User: What is the target, and where does the binder sit on it? These are the sequences.

Target: MEETKERKIVVAVDESEESMEALSWSLDNLFPYGSNNTLILLYVKPPLPVYSSLDAAGFIVTGDPVAALKKYEYELVESVMARSRTVYQDYESDINIERRVGRGDAKEVICNAVQKLRVDMLVMGTHDYGFFKRALLGSVSEYCAKRVKCPVVIVKKQAQDN

Starting minibinder: MTEEEIKRLLELGFLFYGDNDMLVYVPKKGGKYLDVFKDGDKYVLYRITFENGKFNGKEIFKTPDFEELLEEAKKAIQ

Structure prediction before any mutation:
């Protein structure tokens, strides 16, 4: 009867390829056979717009714009989680996996989650070229690296073959 | 973006999502989601699909000219 120390590893995921590469790297390198480590997938939903801002623009009176945004948001979350599963599914029998969804400013949500969950390591990808603006993991990784008390791993894709 | 530019995108059916610099179009009967945001001095139009649940985002137009962006957004809405 041997118990290894449980370690909690947060991987921040979003719509980018870079976040999935970071997830794949984490699975290959941070979950040795027989470990009792937990993978925590964290996706952060952007803030919803203030309803009064939509009303002030004068275009809310017809349709249901909040319902439309929530539908889009649901599609995004489901897509990211489904894509993450294609990456980790071969490990599911061997490791503990938790899926968490937050909302707000990604850098604040991630840092708070690391602290509140007493995370042992934070893993993030970065994107140094053309990225979808709301997925700002690059600037988020720099912010988090300066503030969290655990090791931070920033996984980068090699761009050349030197 | 200026308030006038935002108003024109809202009139076309775009909605705020996230920060104030990005607007999203949610199609009524399925189809393609569109995002508009500003990257430096240029307006960017992105098309987003969920093919078999998989997110795909593609930049379909980028221009410093807001009127050109609007025309391309209208074409993309169909």

Advisor: The target is a plant protein from Pentapetalae, in the adenine nucleotide alpha hydrolase-like superfamily. Its site includes the P46 to S52 loop, helical residues from L54 to S79, and a patch from F131 to L136. All structures and binding effects here are predictions rather than measurements, and may be mistaken.

User: What does V24W, in the binder's first strand, do?

Advisor: It gives a far poorer predicted binder. V24 rests against target Y72, and with tryptophan the binder cannot be placed reliably. The large indole probably does not fit the space valine fills. The start remains the working design.

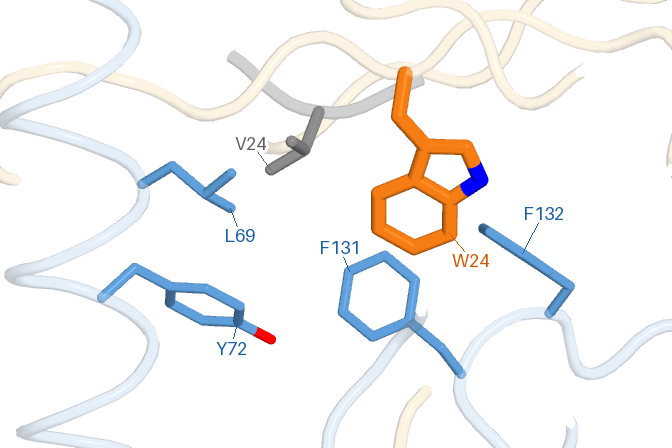
V24W near target L69, Y72, F131 and F132, with the old side chain gray, the new one orange and target residues blue. Dashes in these pictures mark polar contacts in a single prediction; the text goes by what most predictions agree on, which may be fewer bonds.

User: And G57P, in the fourth strand?

Advisor: Predicted affinity increases, and the mutation is kept. Glycine has no consistent target contact, whereas proline lies against target F131. Its ring offers a nonpolar surface to the aromatic side chain and may also stiffen the backbone.

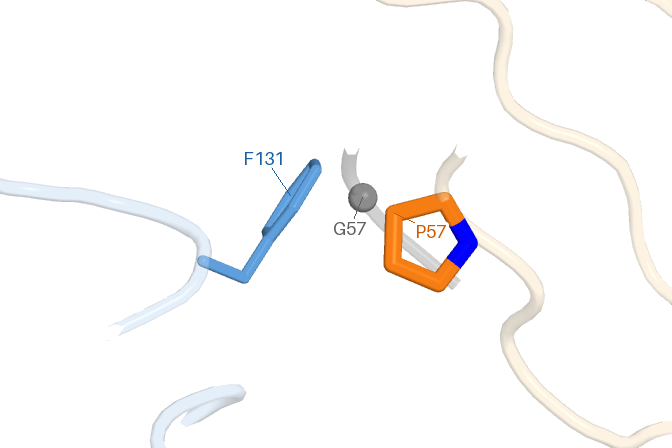
G57P beside target F131.

User: What about G53Y, in a loop, together with P57Y?

Advisor: The pair ranks far worse and is dropped. Binder G53 only grazes target S79, while P57 meets target F131. The variant has no dependable pose. Either tyrosine could crowd the interface or distort the binder, and this step cannot tell them apart.

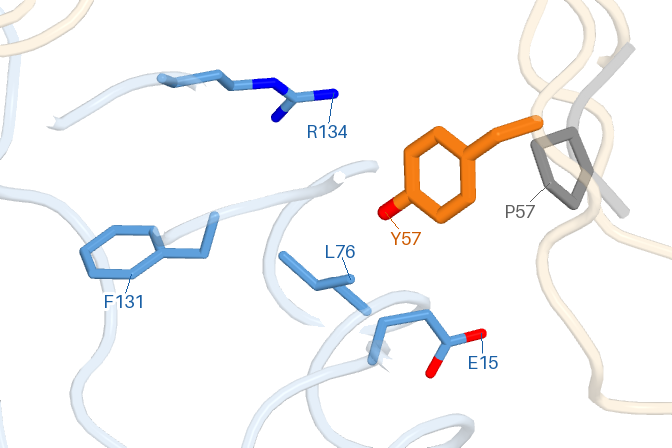
P57Y with target E15, L76, F131 and R134.

User: How do the loop mutations V26E and F50L fare together?

Advisor: They are predicted to be very harmful, so neither stays. V26 touches target A68, and F50 spreads across target Y72, E75, L76 and S79. With both changed, the binder's placement is uncertain. A charge beside alanine and the loss of a broad ring are both plausible costs.

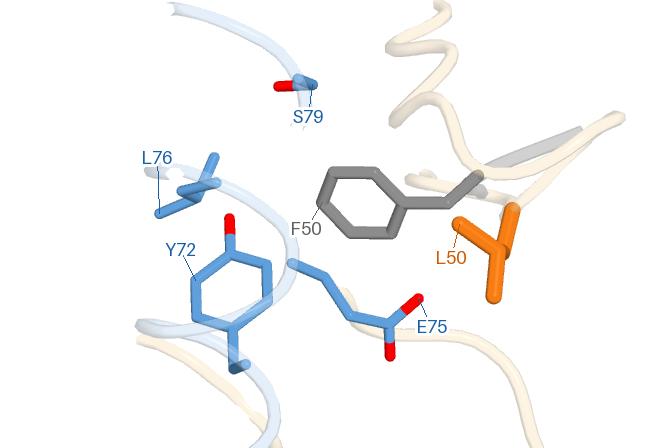
F50L laid onto the earlier design's pose, with target Y72, E75, L76 and S79.

User: And L10I in the first helix, with D35P in the second strand?

Advisor: That variant is expected to be a much weaker binder and is set aside. In the working design, L10 lies against target L54 and F59, and D35 hydrogen-bonds to target Y72. No reliable complex emerges after the change. Proline cannot make that side-chain bond and often disrupts strands, while isoleucine suits helices less well than leucine, so either may contribute.

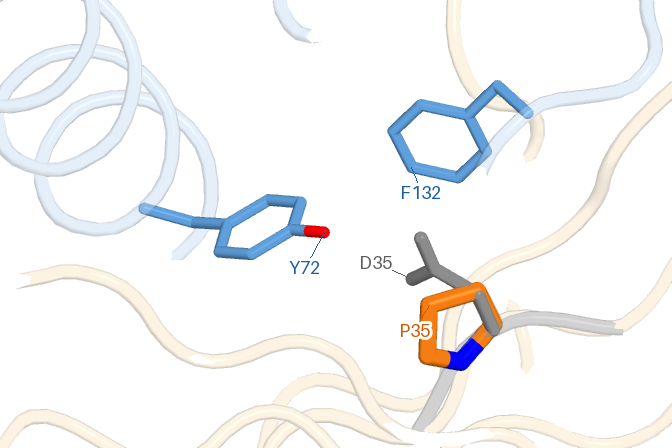
D35P laid onto the earlier design's pose, with target Y72 and F132.

User: What happens with Y33F and Y46E, in the second and third strands?

Advisor: Predicted affinity decreases sharply, and both tyrosines stay. Y33 contacts target Y72 and hydrogen-bonds to target E75, while Y46 leans on target F131. Phenylalanine lacks the bonding hydroxyl, and glutamate puts a charge where a ring was. The variant has no trustworthy pose, and the effects cannot be separated.

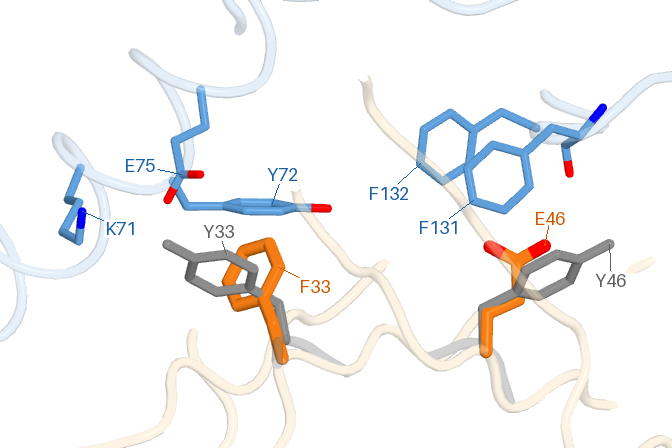
Y33F and Y46E laid onto the earlier design's pose, with target K71, Y72, E75, F131 and F132.

User: What about D19Y with F55L, both in loops?

Advisor: This is a better predicted binder and becomes the working design. D19 only brushes target L136, but Y19 settles against target P46, A106 and L136. At binder position 55, leucine keeps target E15 and F132 but gives up L76 and F131. Elsewhere, binder D35 gains a salt bridge to target R134. Tyrosine's wider nonpolar contact may explain the gain, though this step does not isolate it.

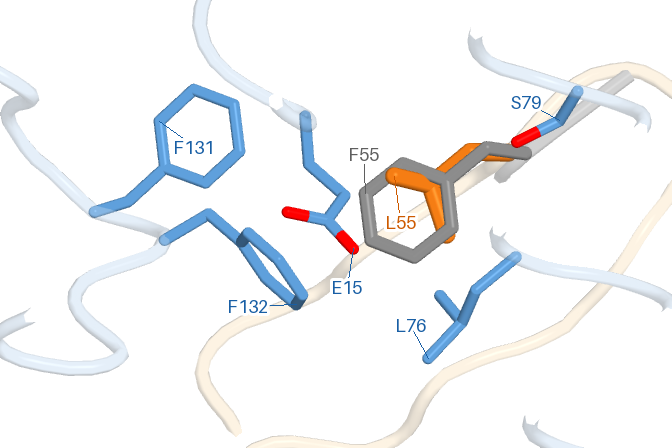
F55L with target E15, L76, S79, F131 and F132.

User: And the neighboring loop mutations Y17L and G18L?

Advisor: Together they rank far worse and are not kept. Y17 contacts target P46 and L69 and hydrogen-bonds to E73, while G18 skims target P46. The double mutant cannot be positioned with confidence. Losing tyrosine's ring and hydroxyl could matter, as could adding bulk where the loop has glycine.

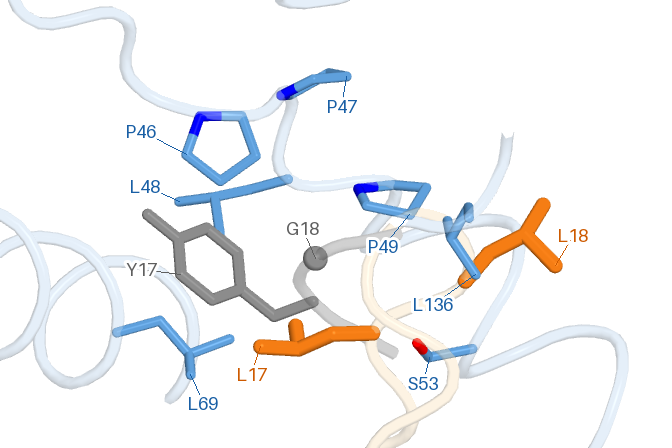
Y17L and G18L with target P46 to P49, L69 and L136.

User: What does F50I do alone?

Advisor: It is predicted to be very harmful, so F50 stays. Of target Y72, E75, L76 and S79, isoleucine retains only E75, and binder D35 loses its hydrogen bond to target Y72. A short, branched side chain apparently cannot span this helix surface as the ring does.

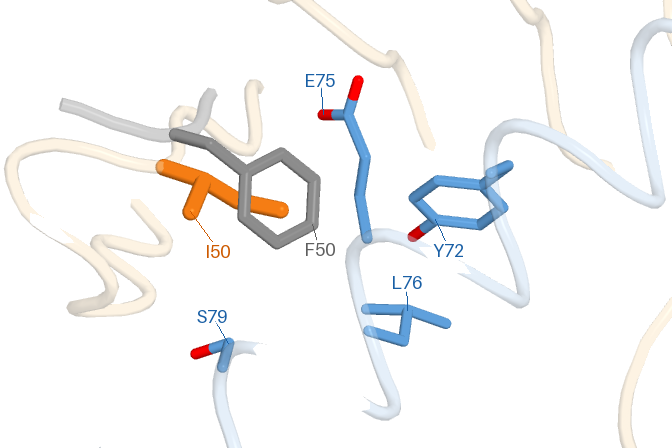
F50I with target Y72, E75, L76 and S79.

User: How about K54R, in a loop?

Advisor: It is predicted to be harmless, ranking about the same, and the working design keeps K54. Neither side chain touches the target consistently and both are positive, which probably explains the indifference.

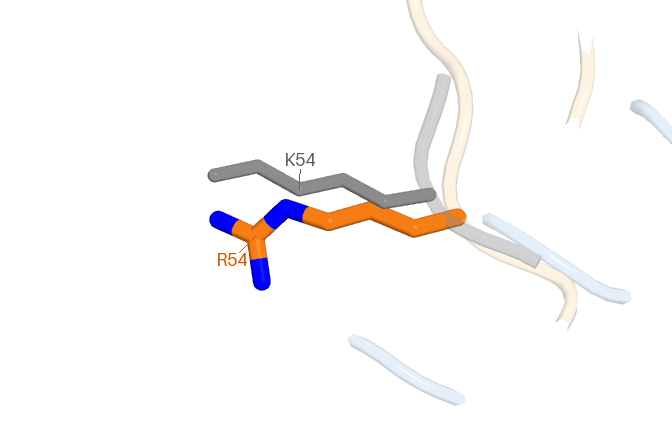
K54R, with no target residue close enough to draw.

User: And L10M, back in the first helix?

Advisor: Predicted affinity decreases greatly, so L10 remains. Leucine sits against target L54, whereas methionine meets target Y51 and the binder shifts. Binder V26 loses target L69, and binder D39 loses a salt bridge to target K133. The flexible chain may seat the helix differently, with costs across the interface.

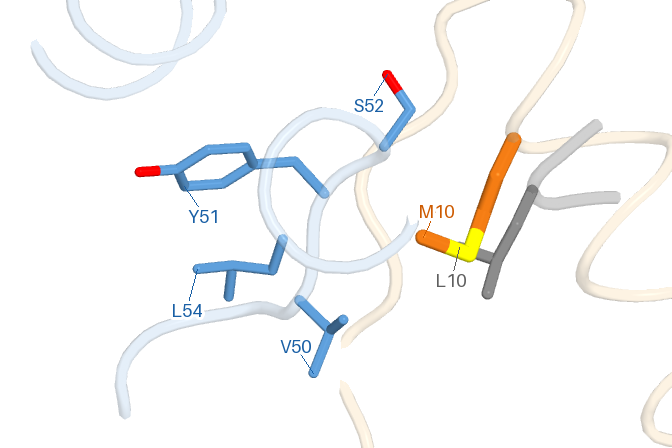
L10M with target V50, Y51, S52 and L54.

User: What does Y17N do?

Advisor: It ranks worse and is dropped. Asparagine makes only glancing contact with target P46, losing tyrosine's contact with target L69 and hydrogen bond to E73, and the pose moves. Although polar, it seems too short to do tyrosine's job.

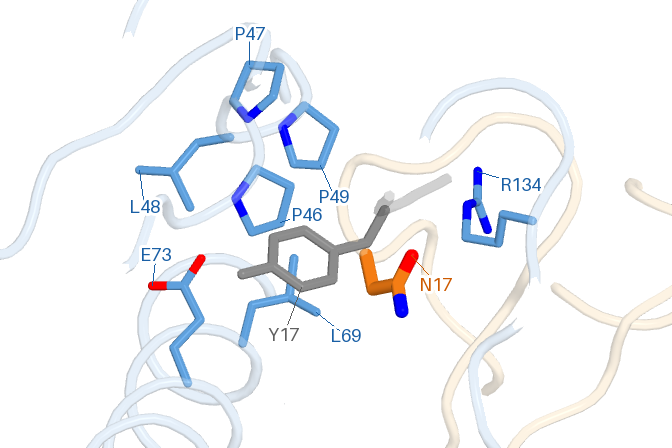
Y17N with target P46 to P49, L69, E73 and R134.

User: And F16V, next door in that loop?

Advisor: Predicted affinity is about unchanged, and F16 stays. Both residues merely graze target P49, suggesting that the ring contributes little here.

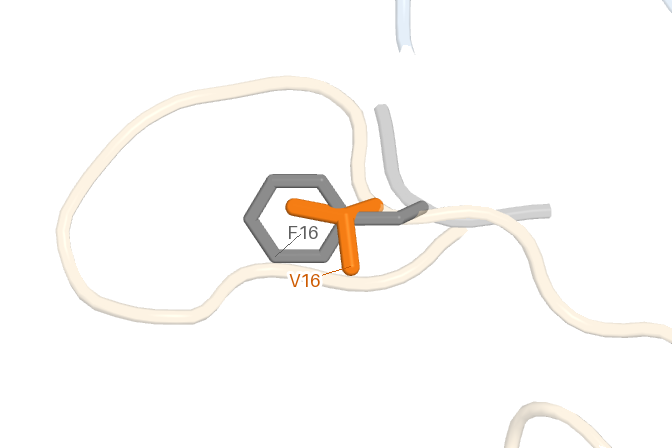
F16V, with no target residue near enough to show.

User: How does L10F fare?

Advisor: It ranks about level and is not adopted. Phenylalanine keeps target L54 and adds F59, but other contacts go, including the salt bridge from binder D35 to target R134. The gains and losses may cancel.

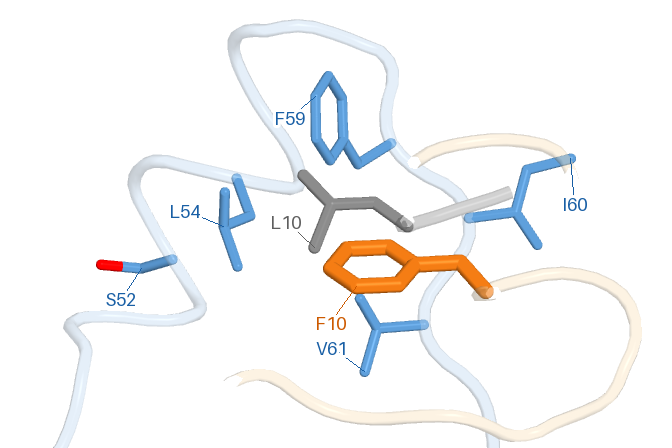
L10F with target S52, L54, F59, I60 and V61.

User: What about F16R?

Advisor: This is expected to be a stronger binder and becomes the working design. Where phenylalanine hardly reaches target P49, arginine lies against it, hydrogen-bonds to the backbone of target V50 and forms a salt bridge with target D55. Its own backbone bonds to target Y51, and binder L15 gains target G58 and T62, though some contacts elsewhere are lost. Since valine changes little, arginine's reach and charge are the likely advantage.

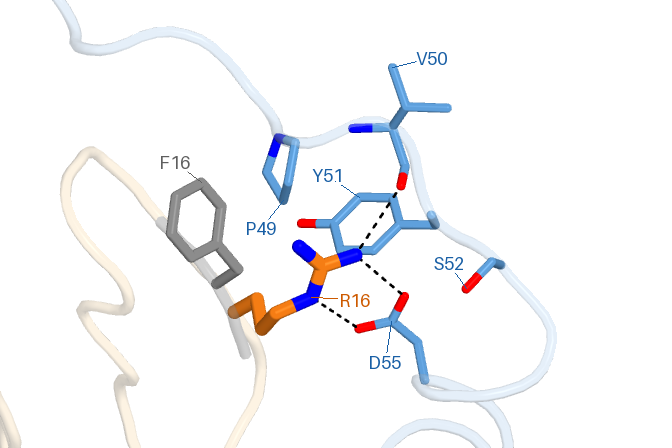
F16R with target P49, V50, Y51, S52 and D55.

User: And L55F, which restores the starting residue?

Advisor: It is predicted to be helpful and is carried forward. Leucine here touches target E15 and makes a backbone hydrogen bond to target S79. Phenylalanine loses that bond but keeps E15 and adds target L76 and F131, apparently bridging two parts of the site. This hints that D19Y drives the earlier paired gain, although the background now includes R16.

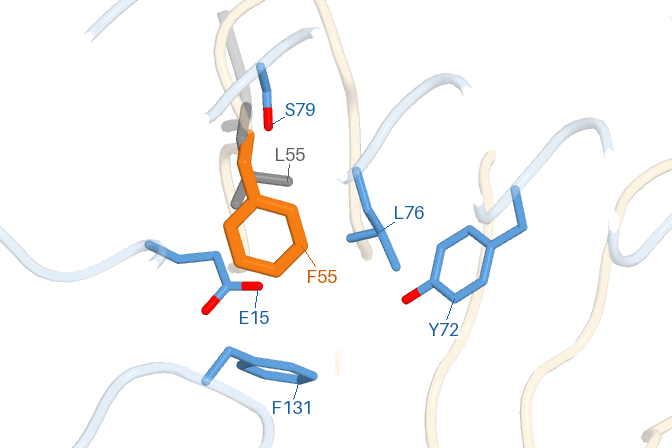
L55F with target E15, Y72, L76, S79 and F131.

User: What does Y17I do?

Advisor: It makes a far poorer predicted binder, so Y17 stays. Tyrosine now contacts target P46, L48, L69, Y72, E73 and F132, with a hydrogen bond to E73. Isoleucine retains only P46 and L69, and binder R16 loses its hold on target P49 and V50. The tyrosine probably helps position the surrounding loop.

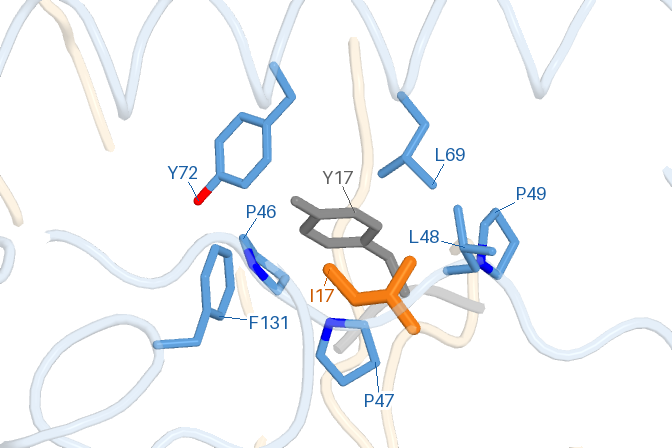
Y17I with target P46 to P49, L69, Y72 and F131.

User: Which design ranks best overall?

Advisor: The working design with F16R, D19Y and G57P. It ranks far better than the start, and its interface is predicted with confidence.

Final sequence: MTEEEIKRLLELGFLRYGYNDMLVYVPKKGGKYLDVFKDGDKYVLYRITFENGKFNPKEIFKTPDFEELLEEAKKAIQ

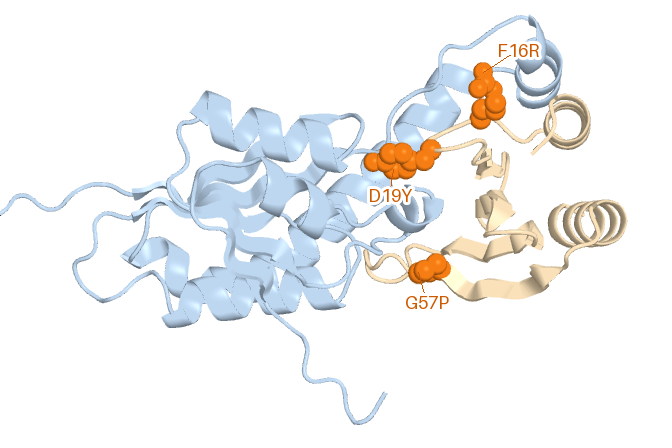
The whole final complex, with the target pale blue, the binder pale orange and the side chains from F16R, D19Y and G57P as orange spheres.

User: So what does this target want from a binder?

Advisor: The predictions favor a binder loop that combines close packing with polar bonds: a long, positive residue at 16 for target D55, tyrosine at 17 for target L69 and E73, and probably tyrosine at 19 beside target A135 and L136. They also favor phenylalanine at binder 50 across the target's Y72 to S79 surface, phenylalanine at 55 between target L76 and F131, and proline at 57 against F131. Binder 24 suits a compact valine, and binder 10 accepts leucine or phenylalanine against target L54.

They disfavor tryptophan at 24, methionine at 10, and the smaller replacements tried at 17, 50 and 55. Binder G18, V26, Y33, D35, Y46 and G53 are sensible to keep, with less certainty, because each changes only alongside another mutation.